Residue-level design of an antibody Fv against a RelE/ParE family toxin

A tryptophan near the end of a β-strand, just ahead of a helix, marks the site studied here on a type II toxin-antitoxin system RelE/ParE family toxin from Methylocystis sp. MJC1. The binder is an antibody Fv with a heavy chain (HC) and a light chain (LC), each numbered sequentially. Residues without a chain label belong to the target. Every structure and outcome described is a model prediction, not an experimental result.

Target sequence: MSDHKLRLFWSPESEADLLDIWGEGARRFSTEIADTHLRDIHAAANRLIEHPFLSRQRDELRPGVRSIVVYPTVLFCRVAVDAVEVVRVLDGRRDLPTVFSTES

Starting design: VH: QVQLKQSGAELMKPGASVKISCKATGYKSRRRQIEWVKQRPGHGLEWIGEIYMIFGFANYNEKFKGKATLTADTSSNTAYMQLSSLTSEDSAVYYCARFTSEREGFSDPLPLDFWGQGTSVTVSS VL: DIQLTQSPASLSASVGETVTITCRASGNIGNGLAWYQQKQGKSPQLLVYNANKLADGVPSRFSGSGSGTQYSLKINSLQPEDFGNYYCQHIGGIPPTFGGGTKLELK

The predicted pose of the binder on its target:
Amino acid sequence: MSDHKLRLFWSPESEADLLDIWGEGARRFSTEIADTHLRDIHAAANRLIEHPFLSRQRDELRPGVRSIVVYPTVLFCRVAVDAVEVVRVLDGRRDLPTVFSTES
Amino acid sequence: QVQLKQSGAELMKPGASVKISCKATGYKSRRRQIEWVKQRPGHGLEWIGEIYMIFGFANYNEKFKGKATLTADTSSNTAYMQLSSLTSEDSAVYYCARFTSEREGFSDPLPLDFWGQGTSVTVSS
Amino acid sequence: DIQLTQSPASLSASVGETVTITCRASGNIGNGLAWYQQKQGKSPQLLVYNANKLADGVPSRFSGSGSGTQYSLKINSLQPEDFGNYYCQHIGGIPPTFGGGTKLELK
Repeated sequence: MSDHKLRLFWSPESEADLLDIWGEGARRFSTEIADTHLRDIHAAANRLIEHPFLSRQRDELRPGVRSIVVYPTVLFCRVAVDAVEVVRVLDGRRDLPTVFSTES
Repeated sequence: QVQLKQSGAELMKPGASVKISCKATGYKSRRRQIEWVKQRPGHGLEWIGEIYMIFGFANYNEKFKGKATLTADTSSNTAYMQLSSLTSEDSAVYYCARFTSEREGFSDPLPLDFWGQGTSVTVSS
Repeated sequence: DIQLTQSPASLSASVGETVTITCRASGNIGNGLAWYQQKQGKSPQLLVYNANKLADGVPSRFSGSGSGTQYSLKINSLQPEDFGNYYCQHIGGIPPTFGGGTKLELK
């Protein structure tokens, strides 16, 4: 583990996930609610910079993947030596094993 | 190939604000953050902060909080940096830069391998 | 924050010589170090990443080494186009700080 603050990265897939989440939230509720949810997701990701192991281990989905809930979504990440990468942000009611298995 | 094109040189008065643009063009790929770097003559390079284009999520070097504001326009694929309350210490060349996703292992550190041409800001005394 | 100390600050050398520039980190940064070259009036260009990996298109006369807190950039058989400024950068964390630079001049 390095002696410095971890760097936060967002995978291309997680960026696409955020678009889908925002669009669904804006359609179902409002743009204000969708924007607030994205800010909550960002805030949770930033907490992982300082406290990466607040996230829960999810090796059953993919080796090395961890998660943190931002209701109704789940933020999935990996923790590296110098970084936290958000790999996916998914609705927690989805069939998560199936979603992760189709990425190959 | 990704290219970063920055707006032109600015001559500014003390106390004013300036907004610098950085437009990304090139190969179609998912977006990564745009990094901003300051270079004053004789002072080397300083990292200002980074912004994700798609939602404007920004992280700042503590030294530049309150001085720099990073924004993005996803539709034009353009990042912006606004510098406020300009002083002579803000006279510098400002670069935008990014790293390519083609080199990512998600666990590997990412170097800045695409740089804009730089934008010179001069604050008159 | 990680501070990077480059040495020397300035170096004079002749074409054909071999030079070494060093970068010391204030804390362990593993392989999270990059080297950049900047010629007068130009943007920085990546030379080395992950401490010892050459960027695409960089001549093999450049090499990086080191780990932990001590890193070096070596330039074998200097060419006229190698004169300019060199910077190290901590790339594995935040803030990704730069070293103070080394000016490489023709003797």

Initially, CDR-H2 covers the target's Trp10 and neighbouring helical residues, while HC Glu35 and HC Glu50 form salt bridges with Arg7. CDR-H3 meets the strand residues Phe9, Arg78 and Glu85, and the light chain lies along the N-terminal segment. Each round tests a substitution against the baseline, the best design so far.

1. HC F55Y adds a hydroxyl to a CDR-H2 phenylalanine that rests on the target's Leu18, Leu19 and Leu38. With it in place, the binder is predicted to underperform the baseline. No reliable pose emerges, but a polar group would plausibly be costly to bury among leucines.

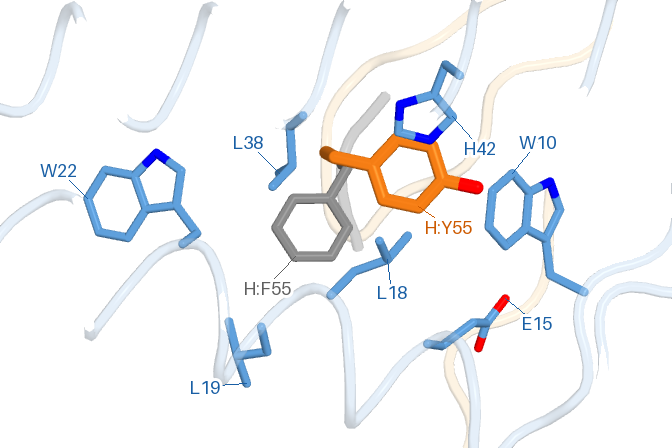
HC F55Y near target Trp10, Leu18, Leu19 and Leu38, with the old side chain in gray, the new one in orange and target residues in blue. Each close-up shows one of several predicted models, with close polar atoms joined by dashes; the text follows the consensus of the predictions, so the two can differ.

2. HC F55H puts an imidazole in place of the same leucine-facing ring. As a result, predicted affinity is lost. The binding mode is again uncertain; histidine, smaller and more polar, probably covers this hydrophobic patch poorly.

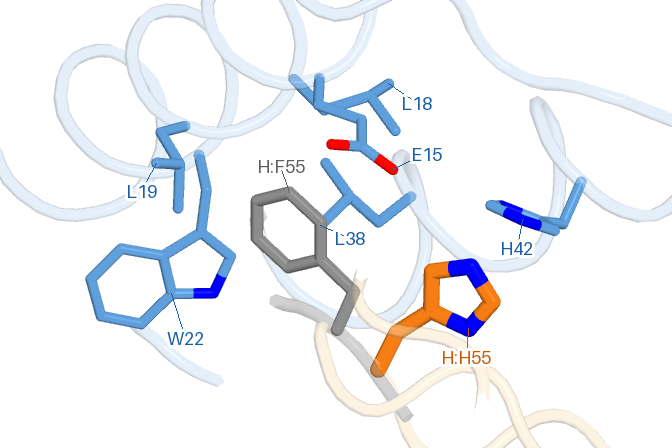
HC F55H beside target Leu18, Leu19, Trp22 and Leu38.

3. HC R31Q neutralises a CDR-H1 arginine that has no persistent contact with the target. Its effect on modelled binding is judged unfavorable. The complex cannot be placed with confidence, and no known contact explains the decline.

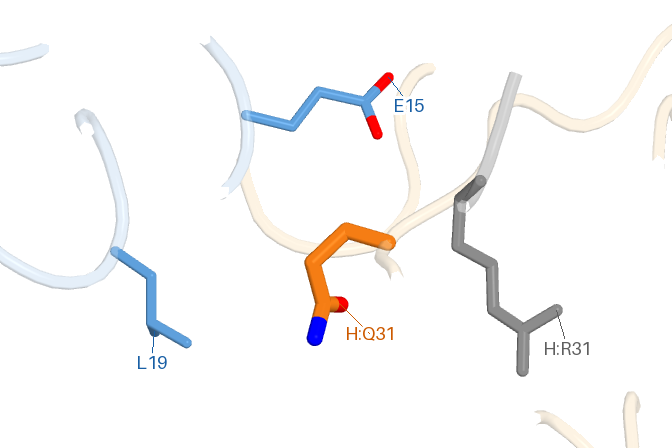
HC R31Q with target Glu15 and Leu19.

4. HC R30T shortens the adjacent CDR-H1 arginine, which lies against the target's Pro12 at the start of a helix. The variant appears to bind less well than the baseline in the model. It yields no dependable structure, though threonine may be too short to preserve the Pro12 contact in this arrangement of the loop.

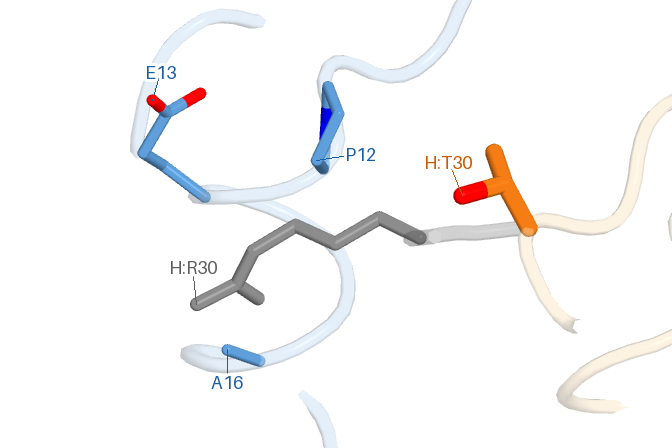
HC R30T near target Pro12, Glu13 and Ala16.

5. HC A58G removes a CDR-H2 methyl group that only grazes the target's His42. Computed affinity falls, and the pose is unresolved. Since so little contact is at stake, added flexibility next to HC Phe57 is a possible cause.

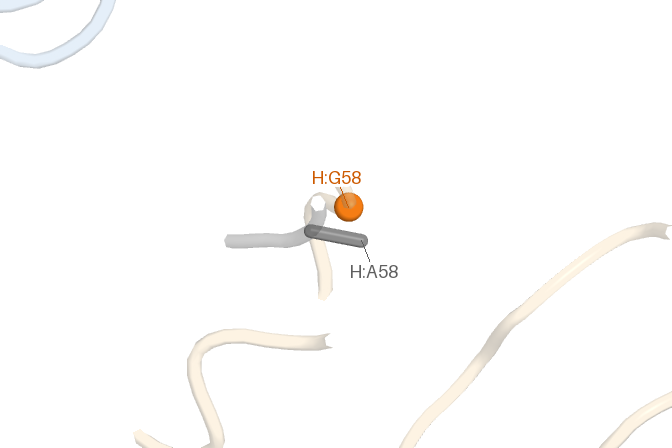
HC A58G, with no target residue close enough to be drawn.

6. HC R31K retains the positive charge of a residue that does not steadily engage the target. The prediction for binding is unfavorable, and no trustworthy pose is found. Charge alone evidently does not reproduce whatever arginine contributes here.

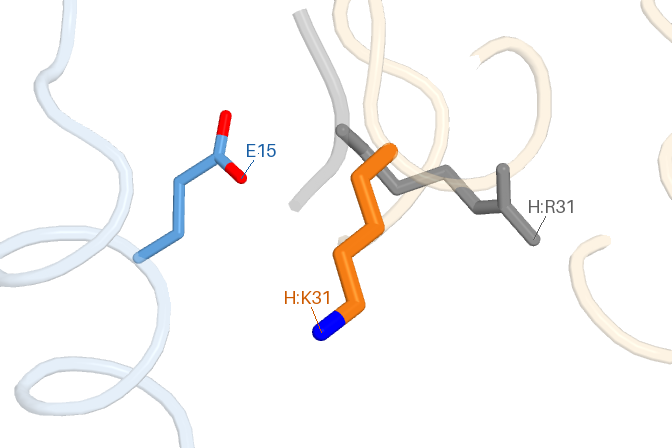
HC R31K with target Glu15.

7. LC P96A replaces a CDR-L3 proline that brushes the target's Arg7. With alanine in place, the binder is expected to fall short of the baseline. Its position on the target is unclear, but the proline may help to hold the loop in shape beside Arg7.

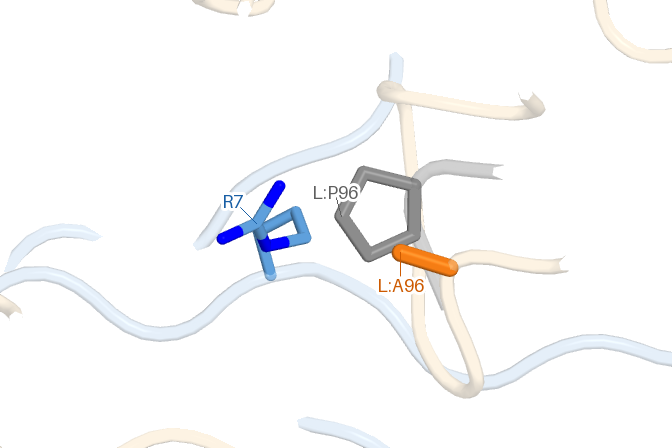
LC P96A beside target Arg7.

8. HC F57R exchanges a CDR-H2 ring in contact with the target's Trp10, Leu18 and His42 for a flexible cation. Predicted affinity declines, without a convincing model of the complex. This largely nonpolar surface probably offers little compensation for burying a charge.

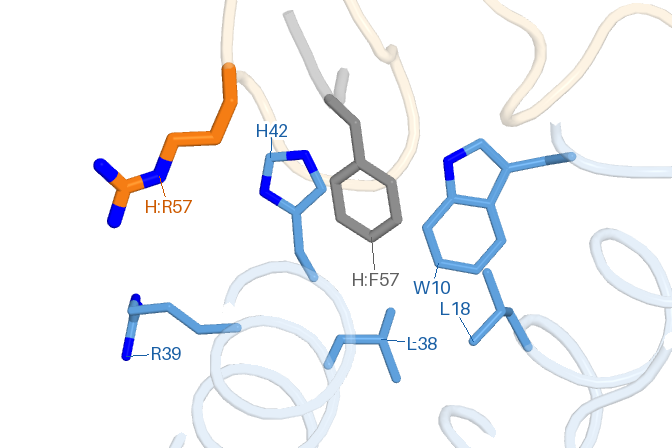
HC F57R among target Trp10, Leu18, Arg39 and His42.

9. HC Y52M alters a CDR-H2 tyrosine that lies against the target's Phe9, Trp10 and Glu15 and hydrogen-bonds to the Trp10 backbone. The computed verdict on binding is unfavorable. No pose is well supported, but methionine has neither the ring nor the hydroxyl, and either loss could matter.

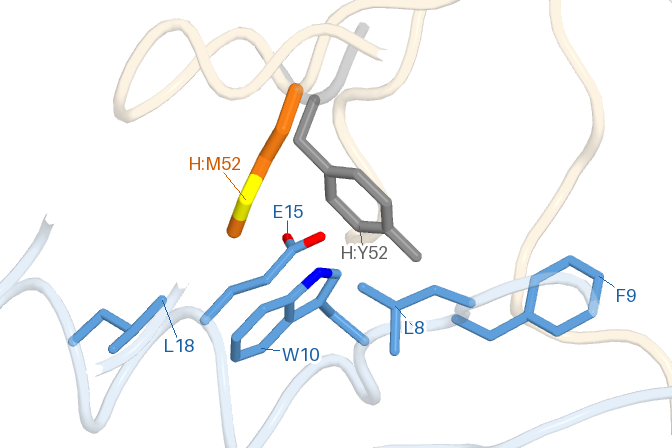
HC Y52M near target Phe9, Trp10 and Glu15.

10. HC R31I introduces a branched hydrophobe where arginine makes no lasting target contact. With it in place, the binder is predicted to outbind the baseline by a wide margin, and it becomes the new baseline. The isoleucine makes no steady contact either. Instead, HC Arg32 settles against the target's Pro12 and forms a salt bridge with Glu15, while HC Arg30 leaves Pro12 and HC Tyr52 leaves Phe9. The benefit seems indirect: isoleucine may favor a CDR-H1 conformation that presents HC Arg32. Because glutamine and lysine do not help, merely removing the arginine is insufficient.

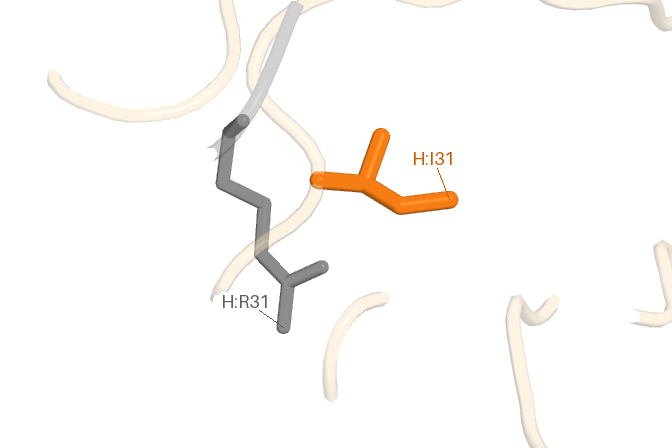
HC R31I, with the old binder laid onto the new pose and no target residue close enough to be drawn.

11. LC G92R gives a long side chain to a CDR-L3 glycine that lightly touches the target's Arg7 and Asp82. Predicted affinity is neither gained nor lost, so the baseline stands. The arginine lies against Asp82 without forming a salt bridge, and this contact apparently adds little.

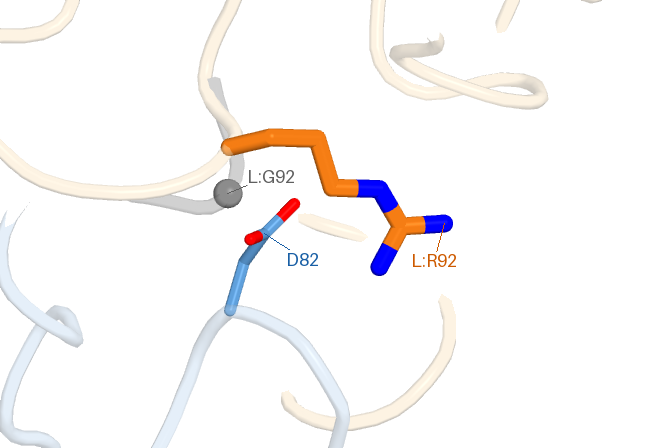
LC G92R beside target Asp82.

12. HC R30T is now made alongside HC Ile31, where HC Arg30 has no stable target contact. The call on modelled binding is favorable, and HC R30T/R31I becomes the baseline. The threonine also stays clear of the target, so contacts do not explain the gain. The contrast with round 4 suggests that HC Arg30 becomes dispensable once HC Arg32 covers Pro12, and that its removal may ease charge crowding in the loop.

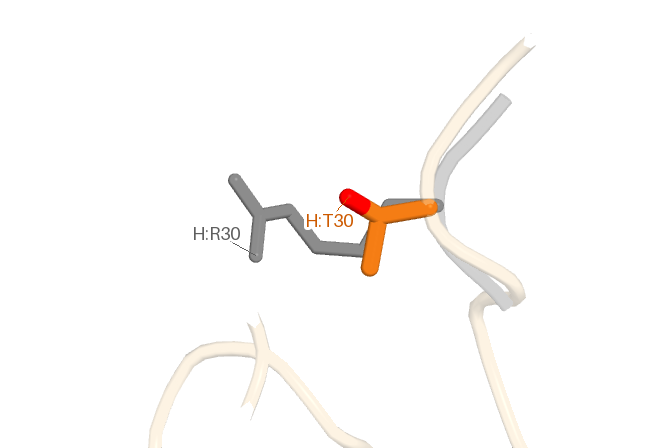
HC R30T, with no target residue near enough to be shown.

13. HC R32W replaces the CDR-H1 arginine that now hydrogen-bonds to the target's Trp10 backbone, rests on Pro12 and pairs with Glu15. The variant is predicted to underperform the baseline by far. The indole lies against Trp10, Glu15 and Leu18, while HC Phe106 gains contact with Phe100 and LC Ile94 with Arg7. The added packing apparently cannot make up for the lost salt bridge and hydrogen bond.

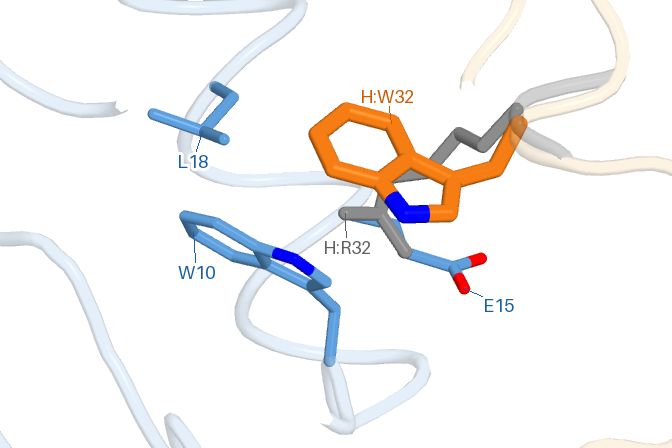
HC R32W with target Trp10, Glu15 and Leu18, the old binder laid onto the new pose.

14. HC F55L makes the residue covering the target's Leu18, Leu19 and Leu38 aliphatic. As a result, the binder loses computed affinity. The leucine keeps Leu18 and Leu19 and touches Glu15, but no longer reaches Leu38. Together with tyrosine and histidine, this suggests that the patch needs both the reach and the nonpolar character of a phenyl ring.

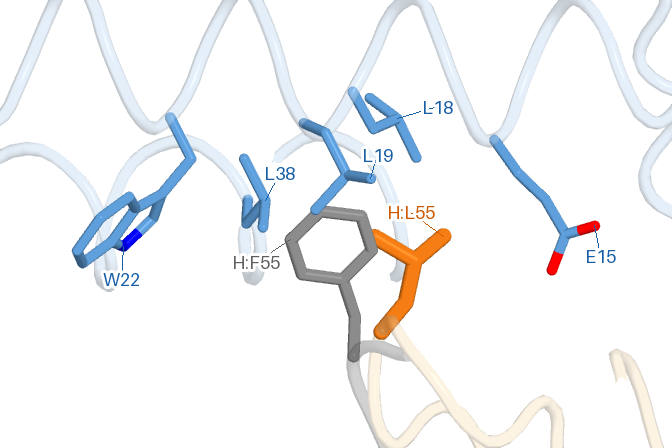
HC F55L near target Glu15, Leu18, Leu19 and Leu38.

15. HC F57Y adds a hydroxyl to the ring that contacts the target's Trp10, Leu18 and His42. The predicted effect on binding is strongly unfavorable. The tyrosine retains only His42, both HC Arg32 and HC Tyr52 lose their hydrogen bonds to the Trp10 backbone, and HC Arg32 leaves Pro12. New packing of HC Arg32 on Glu15 and of HC Ile54 on Leu18 and Leu38 does not compensate. As with arginine, a polar tip seems poorly tolerated, here perhaps displacing the ring and unsettling its neighbours.

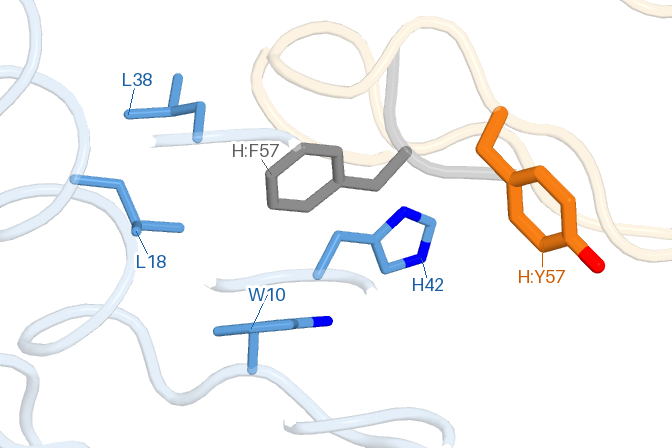
HC F57Y among target Trp10, Leu18, Leu38 and His42.

16. HC R32F places a phenyl ring where arginine engages the target's Trp10 backbone, Pro12 and Glu15. With it, the binder is expected to bind less well than the baseline. The ring meets Trp10, Glu15 and Leu18, and the pose shifts. HC Tyr52 moves its backbone hydrogen bond from Trp10 to Leu8, HC Phe55 loses Leu19, HC Phe57 loses Trp10, and HC Ile54 gains Leu18 and Leu38. Both aromatic replacements thus suggest that the arginine's polar bonds matter more than added bulk.

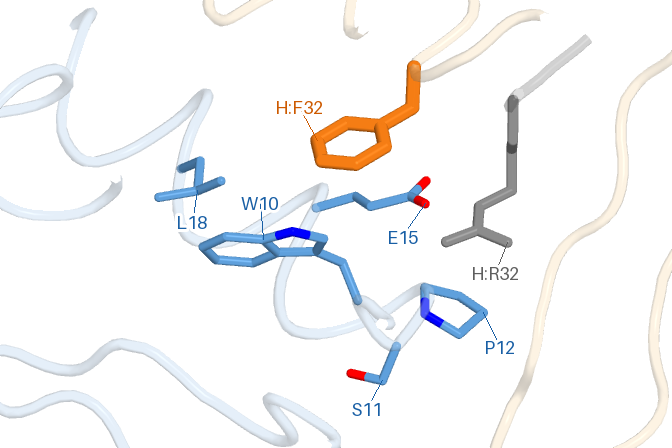
HC R32F with target Trp10, Pro12, Glu15 and Leu18.

17. LC I94Q makes a CDR-L3 residue polar where it rests on the target's Lys5 and shares a backbone-to-backbone hydrogen bond with it. Predicted affinity is essentially unchanged, and the substitution is not retained. Glutamine preserves both interactions and reaches Ile49, while HC Arg103 gains a salt bridge with Glu85. The tolerance probably reflects a hydrogen bond that does not depend on the side chain.

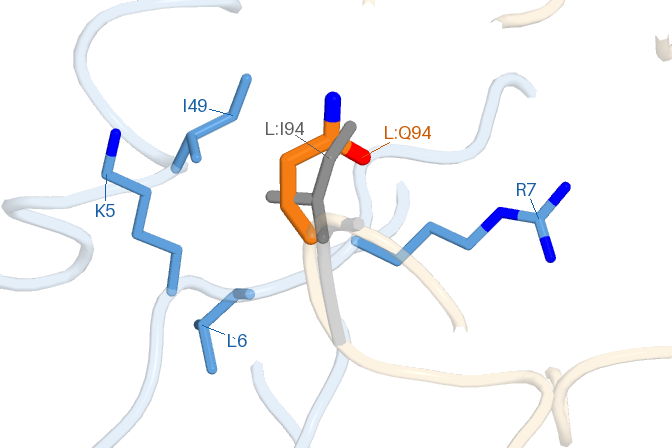
LC I94Q near target Lys5, Arg7 and Ile49.

The best design overall carries HC R30T/R31I. It is predicted to bind far better than the starting design, with moderate confidence in the modelled interface.

Final design: VH: QVQLKQSGAELMKPGASVKISCKATGYKSTIRQIEWVKQRPGHGLEWIGEIYMIFGFANYNEKFKGKATLTADTSSNTAYMQLSSLTSEDSAVYYCARFTSEREGFSDPLPLDFWGQGTSVTVSS VL: DIQLTQSPASLSASVGETVTITCRASGNIGNGLAWYQQKQGKSPQLLVYNANKLADGVPSRFSGSGSGTQYSLKINSLQPEDFGNYYCQHIGGIPPTFGGGTKLELK

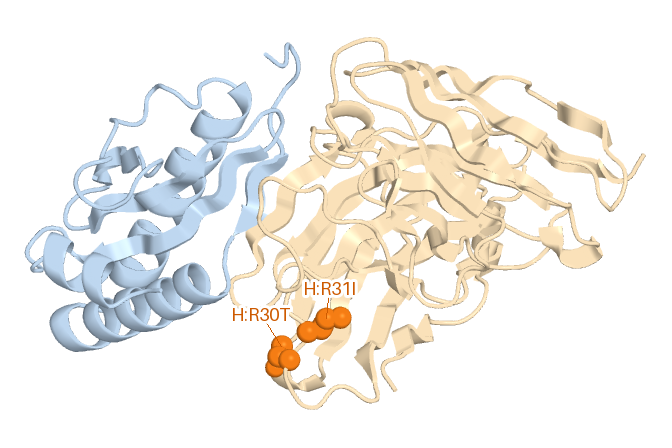
The whole final complex, with the target in pale blue, the binder in pale orange and the side chains that differ from the start as orange spheres.

The predictions favor a binder that surrounds the target's Trp10 with both polar bonds and nonpolar rings. HC Arg32 and HC Tyr52 hydrogen-bond to its backbone, and the arginine also pairs with Glu15. HC Phe57 covers Trp10, Leu18 and His42, while HC Phe55 spans Leu18, Leu19 and Leu38. Behind HC Arg32, isoleucine is preferred at HC position 31 and, in its presence, threonine at HC position 30, although neither steadily touches the target.

Further contacts persist but are untested by substitution: the acidic HC Glu35 and HC Glu50 on Arg7, and the hydrophobic HC Ile54 on Leu19, HC Leu110 on Phe9 and HC Phe106 on Arg78 and Glu85. LC positions 92 and 94 each accept a different side chain without predicted benefit. The models disfavor polar or smaller residues at HC position 55, polar groups at HC position 57, aromatics at HC position 32, methionine at HC position 52, and trimming HC Ala58 or LC Pro96.